# Binding the strands of a UTRA domain

The surface in question is a stretch of β-strands on a UTRA domain-containing protein from Corynebacterium, bordered by helices and loops. A 65-residue minibinder covers it, pairing backbone with the exposed strand edges and laying side chains across the neighboring surface.

Target sequence: MPRYSTHLKISDTAQIVSVLRLRLMDGEPAMVERLNYPLDVGKHILTFDTDSGSIYRHLLDSGVDIAYSTHTIDAVPANEEDAALLKIQMGAPLLRVRRRAFTLA

Starting binder: MLLILLPDDDEFVVTPIQLSDNAYVFTFQIKTKDGKFITVRVLVEEKEDGEFDVFVIDEEESEDE

Predicted complex (target, then binder):
């Protein structure tokens, strides 16, 4: 089961809850997640232990109905922040997966 | 259907298994609402000009593990 290390940030002016989460595989960093939610959705995350499990599952259990998502994939050189978090060299190749999620009203 | 678009910053980056000096394979999973996984494998080749070629080489659906 993967382990997580999570930082939460709330922007009152932008009405956004931001999550930075590092996923570990066998104790080594393997993935960095950068997630942003409108406050209506993000409020459900504020009371959840984001180090413990699936944020997506928690949102569903809280009544947030994510209808579908789209993913785009590209390769990027590691920037300074990702290199530090993942313990790799700047410029090392990373796969970037960007997600757009949509809800039903 | 009403759509609520999440910000463009929703992303994750994944580290590779290196195959050669300029070739890398990435594997990641997407969990679906019904508890299945889609496992995606992507080959990335680094060109001499520093650009990358990206190929999806495998997509497999599996049950919850």
């Amino acid at each position: 089961m993967p382990r997580y290390s999570t930082h939460l940030k709330i922007s009152d002016t932008a009405q956004i809850v931001s999550v930075l989460r590092l996923r570990l595989m066998d104790g080594e960093p393997a993935m960095v997640e950068r997630l942003n939610y409108p406050l209506d959705v993000g409020k459900h995350i504020l009371t959840f232990d984001t180090d413990s499990g699936s944020i997506y599952r928690h949102l569903l259990d809280s009544g947030v109905d994510i209808a579908y998502s789209t993913h785009t994939i590209d390769a990027v050189p590691a920037n300074e922040e990702d290199a530090a978090l993942l313990k790799i060299q700047m410029g090392a190749p990373l796969l970037r997966v960007r997600r757009r999620a949509f809800t039903l009203a | 259907m009403l759509l609520i678009l999440l910000p463009d910053d929703d992303e994750f980056v994944v580290t590779p298994i290196q195959l050669s000096d300029n070739a890398y394979v990435f594997t990641f999973q997407i969990k679906t609402k019904d508890g299945k996984f889609i496992t995606v494998r992507v080959l990335v080749e680094e060109k001499e000009d520093g650009e990358f070629d990206v190929f999806v080489i495998d997509e497999e659906e599996s049950e919850d593990e």

All structures here, and all verdicts on whether binding rises, falls or holds, are computed rather than measured. Each round modifies the baseline, the best design so far.

## The hydrophobic face

Problem: Round 1 combines F12I, P16F and F28V. Binder Phe12 rests on target Met31, Glu33 and Val97, binder Pro16 grazes target Pro93, and binder Phe28 covers target Ile73, Leu95 and Val97. Is this variant a stronger binder than the baseline?

Solution: No, it is predicted to be weaker, and no reliable binding pose emerges. Shrinking both aromatics may underfill the interface, though no single change can be blamed.

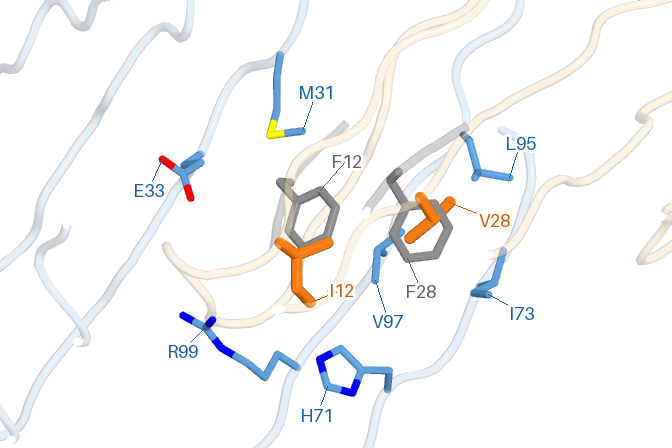
F12I and F28V near target Met31, Ile73, Leu95 and Val97, with old side chains gray, new ones orange and target residues blue. Throughout, dashed lines are the polar contacts of just the one model drawn; the text follows the consensus of the predictions, so the two can differ.

Problem: Binder Tyr24, in strand 4, leans on target Pro93. Gain, loss or no change from Y24F in round 2?

Solution: No change is predicted, so Tyr24 stays. Phenylalanine keeps the contact, suggesting that the hydroxyl contributes little.

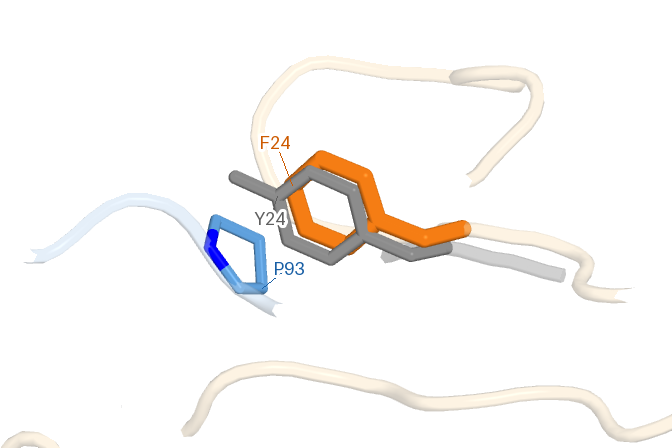
Y24F beside target Pro93.

## The paired strands and their surroundings

Problem: Binder Pro7, in strand 1, touches target Ile16. After P7L in round 3, how well does this binder bind?

Solution: Better than before, the prediction says, and P7L joins the baseline. Leu7 sits against target Tyr37 and Ala101 and forms a backbone hydrogen bond with Ala101. Binder Ile4 and Leu6 also gain backbone bonds, to target Thr103 and Ala101. Proline lacks a backbone NH, so replacing it probably lets the strand pair properly.

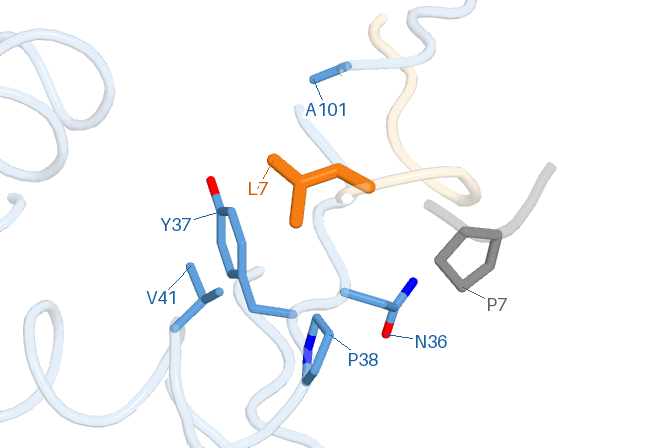
P7L near target Tyr37 and Ala101.

Problem: Round 4 tries E11V, V13W and K33F. In binder strand 2, Glu11 and Val13 pair with target Arg34 and Val32, and both touch target Arg96. Binder Lys33 contacts target Leu60 and forms a salt bridge with Asp65. Does this variant bind more strongly than the baseline?

Solution: No, it is predicted to be far weaker. Val11 and Trp13 now pair with target Val97 and Leu95, the former partners of binder positions 12 and 14, while Phe33 meets target Tyr56. Strand 2 appears to have slipped by one residue, a plausible cost of the combined changes.

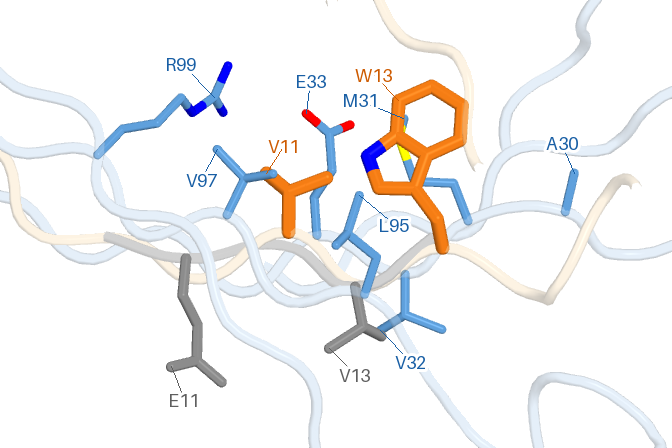
V13W and E11V near target Met31, Glu33, Leu95 and Val97.

Problem: Binder Leu2 pairs with target Ala105, binder Leu3 touches target Tyr68 and Phe102, and binder Phe26 lies over target Pro93, Leu94 and Leu95. Gain, loss or no change from L2Y, L3F and F26Y in round 5?

Solution: A predicted loss. Tyr2 keeps the backbone bond but loses its packing, Phe3 meets target Ala67, Tyr68 and Leu104, and Tyr26 adds a hydrogen bond to the target's Pro93 backbone. Burying a hydroxyl can cost more than its bond repays, but this round cannot single out a cause.

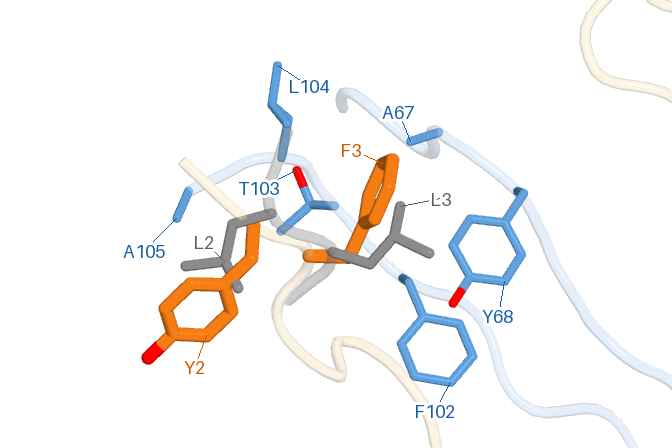
L3F and L2Y near target Ala67, Tyr68, Leu104 and Ala105.

Problem: Binder Asp9, in the turn between strands 1 and 2, nestles against target Asn36 and hydrogen-bonds to it. How well does the binder bind after D9T in round 6?

Solution: Probably less well, going by the model. Thr9 still hydrogen-bonds to Asn36 but no longer packs against it. Aspartate may suit this turn better than a β-branched residue.

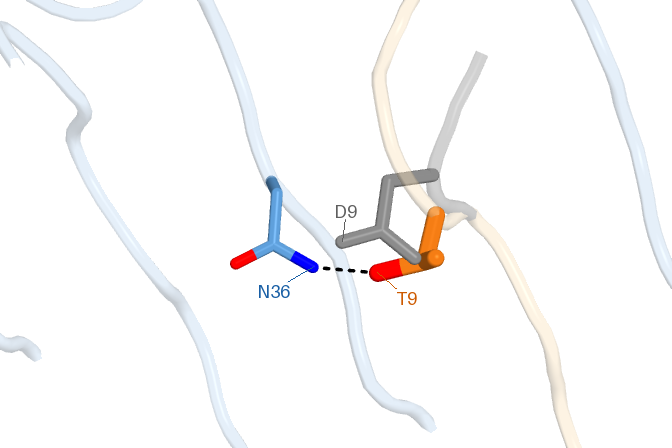
D9T beside target Asn36.

## Strand 4 and the loops

Problem: Round 7 makes F28I, replacing the binder ring that spans target Ile73, Leu95 and Val97. Is the variant a stronger binder than the baseline?

Solution: No, it is predicted to be much weaker, with no trustworthy pose. As with valine in round 1, a smaller branched side chain likely cannot fill this hydrophobic patch.

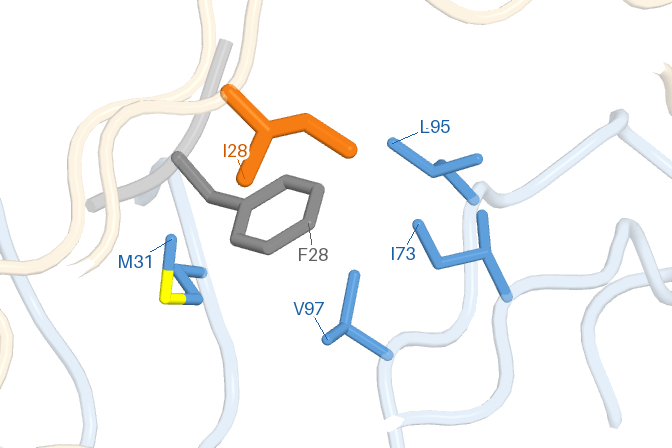
F28I near target Ile73, Leu95 and Val97.

Problem: Binder Lys33 sits in a loop, touching target Leu60 and forming a salt bridge with Asp65. Gain, loss or no change from K33P in round 8?

Solution: No change in predicted binding, and the baseline stands. Pro33 gives up the salt bridge and touches target Ile66, so that charge pair seems dispensable.

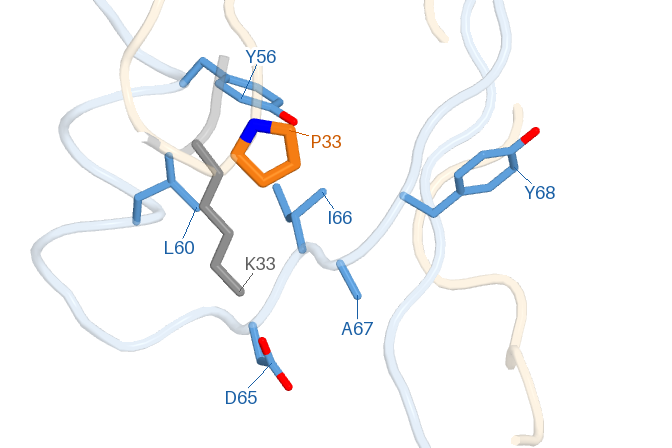
K33P near target Leu60, Asp65 and Ile66.

Problem: Round 9 returns to binder Asp9 and its hydrogen bonds with target Asn36. After D9E, how well does this binder bind?

Solution: Less well than before, by prediction. Glu9 leaves Asn36 for a salt bridge with target Arg98. Together with D9T, this suggests that aspartate's short reach and shape matter, and that charge alone is not enough.

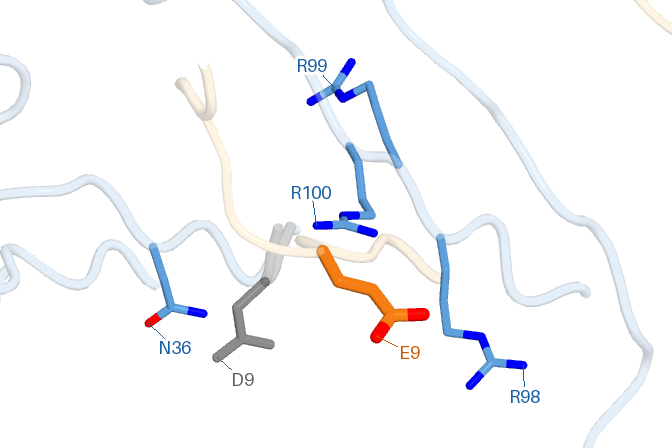
D9E near target Asn36 and Arg98.

Problem: Round 10 revisits binder Tyr24, which rests on target Pro93. Is the Y24V variant a stronger binder than the baseline?

Solution: No, it is predicted to be far weaker, and the model finds no dependable pose. Since phenylalanine is tolerated, the ring seems to be what counts, whether for covering Pro93 or supporting the binder's fold.

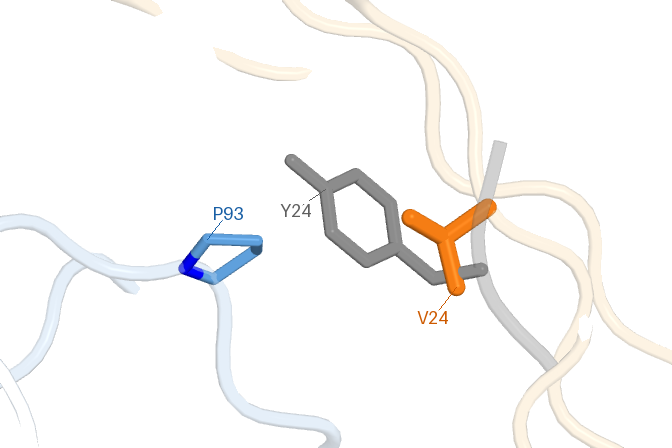
Y24V beside target Pro93.

## The strand edges and the rim

Problem: Binder Leu2 and Ile4 pair with target Ala105 and Thr103. Binder Asp10 touches target Leu35 and binds Arg99 through both backbone and a salt bridge. Gain, loss or no change from L2N, I4V and D10R in round 11?

Solution: The computed result is a loss. Asn2 makes no lasting contact, and Val4 moves to target Tyr68 and Phe102 as strand 1 shifts. Arg10 gains a salt bridge with target Glu33 but sits near target Arg21 and Arg99. Repulsion is a plausible contributor, though it is not tested alone.

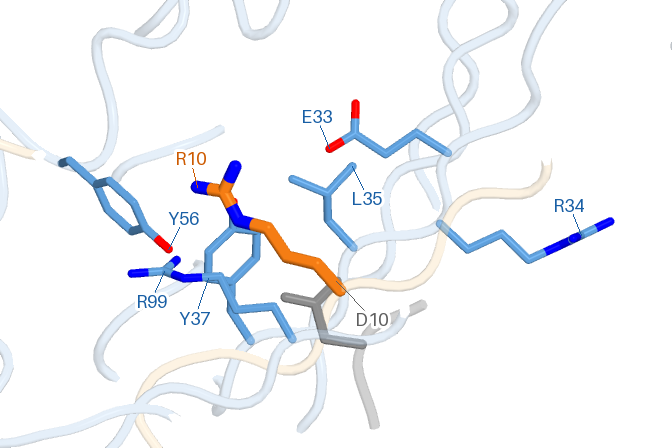
D10R near target Glu33, Leu35 and Arg99.

Problem: Binder Val14 touches target Met31 and pairs with the backbone of Leu95. After V14L in round 12, how well does this binder bind?

Solution: Probably better, according to the model, and V14L is carried forward. Leu14 keeps those contacts and also packs against Leu95, while binder Phe12 picks up target Leu35. The longer side chain likely fills spare hydrophobic space.

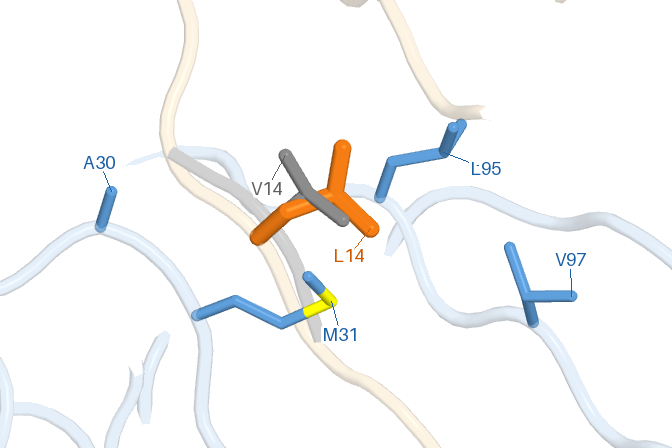
V14L near target Met31 and Leu95.

Problem: Round 13 tries L3F alone. Binder Leu3 currently touches target Tyr68, Phe102 and Leu104. Does this variant bind more strongly than the baseline?

Solution: No, it is predicted to be equivalent and is set aside. Phe3 swaps target Phe102 for Ala67, apparently an even trade. This hints that the loss in round 5 involves the other changes.

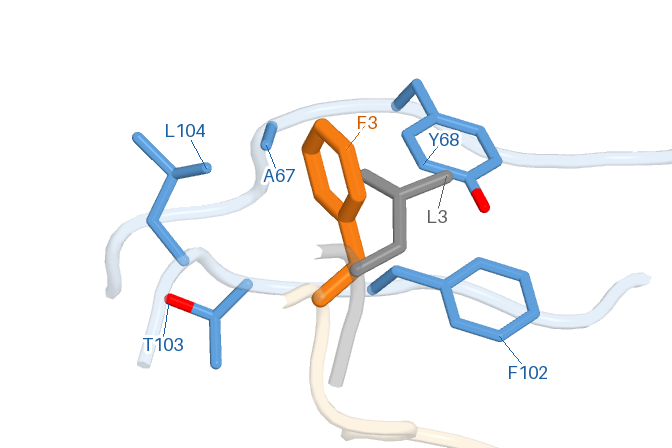
L3F near target Ala67, Tyr68, Phe102 and Leu104.

Problem: Binder Val44, in strand 5, sits against target Ala75. Gain, loss or no change from V44F in round 14?

Solution: A large predicted loss, with no convincing pose. Valine already reaches the small alanine, so a ring probably has too little room.

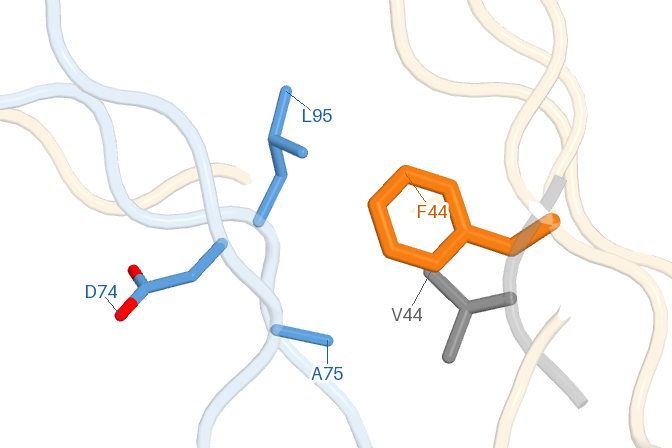
V44F near target Asp74, Ala75 and Leu95.

Problem: Binder Leu5 lies on target Arg100 and Phe102. How well does the binder bind after L5F in round 15?

Solution: About as well as before, the model suggests, so Leu5 remains. Phe5 pairs with target Thr103 and touches Ala105 as strand 1 slides along. The new contacts seem to offset those lost.

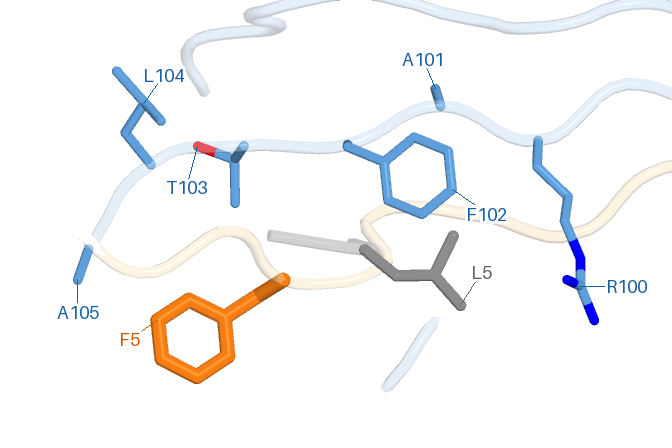
L5F beside the target stretch from Arg100 to Ala105.

Problem: Round 16 combines L3F, K31P and K33P. Binder Leu3 touches target Tyr68, Phe102 and Leu104, binder Lys31 sits near the like-charged target Arg57, and binder Lys33 touches target Leu60 and hydrogen-bonds to the Ile66 backbone. Is this variant a stronger binder than the baseline?

Solution: Yes, it is predicted to be stronger, and all three changes are kept. Phe3 again reaches target Ala67, Pro31 rests on target Tyr56, and Pro33 only brushes target Leu60 and Ile66. L3F and K33P each look neutral alone, so relieving repulsion at position 31 is an appealing explanation, but K31P is never isolated.

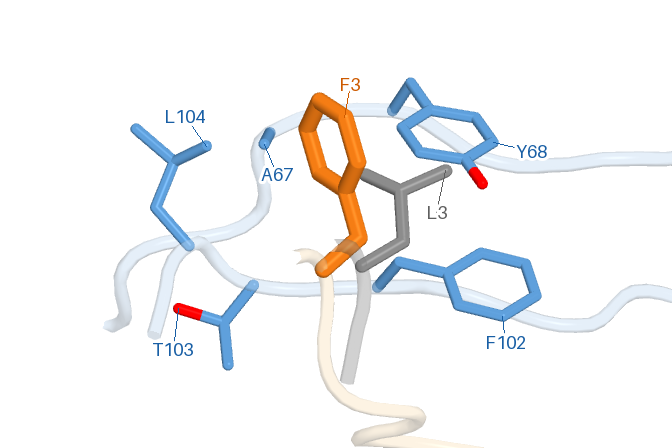
L3F near target Ala67, Tyr68 and Leu104.

## The whole interface

The best design carries L3F, P7L, V14L, K31P and K33P. Its interface is modelled with confidence, and it is predicted to bind far better than the starting binder.

Final binder: MLFILLLDDDEFVLTPIQLSDNAYVFTFQIPTPDGKFITVRVLVEEKEDGEFDVFVIDEEESEDE

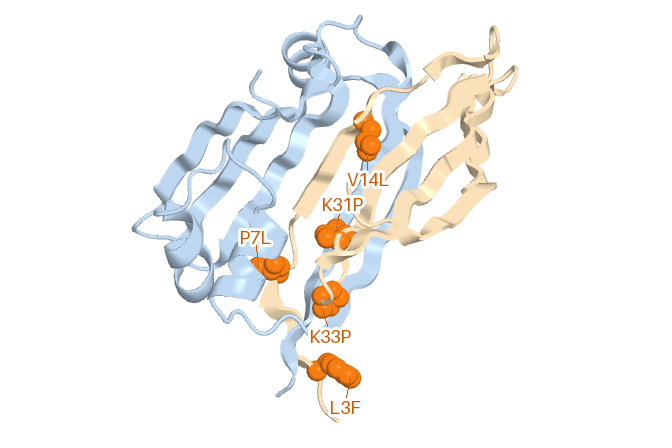
The final complex, with the target pale blue, the binder pale orange and side chains that differ from the start as orange spheres.

For this target, the predictions favor continuous backbone pairing. Binder strand 1 runs along target Ala101 to Ala105, with leucine preferred to proline at position 7. Strand 2 fits between the target's Ala30–Arg34 and Leu95–Arg99 edges, and combinations that shift its register are best avoided.

They also favor well-sized hydrophobic side chains: leucine at binder position 14 against target Met31 and Leu95, phenylalanine at 28 over target Ile73, Leu95 and Val97, an aromatic ring at 24 on target Pro93, and compact valine at 44 against target Ala75. Binder Phe12 and Phe26 look worth keeping, though neither is tested alone. Avoid shrinking the rings at 24 and 28 or adding one at 44.

Among polar contacts, the predictions favor aspartate at binder position 9 for target Asn36. More tentatively, they favor keeping binder Asp10 beside target Arg99, and keeping positive charge away from target Arg99 and Arg57. Binder positions 3, 5 and 33 appear more forgiving.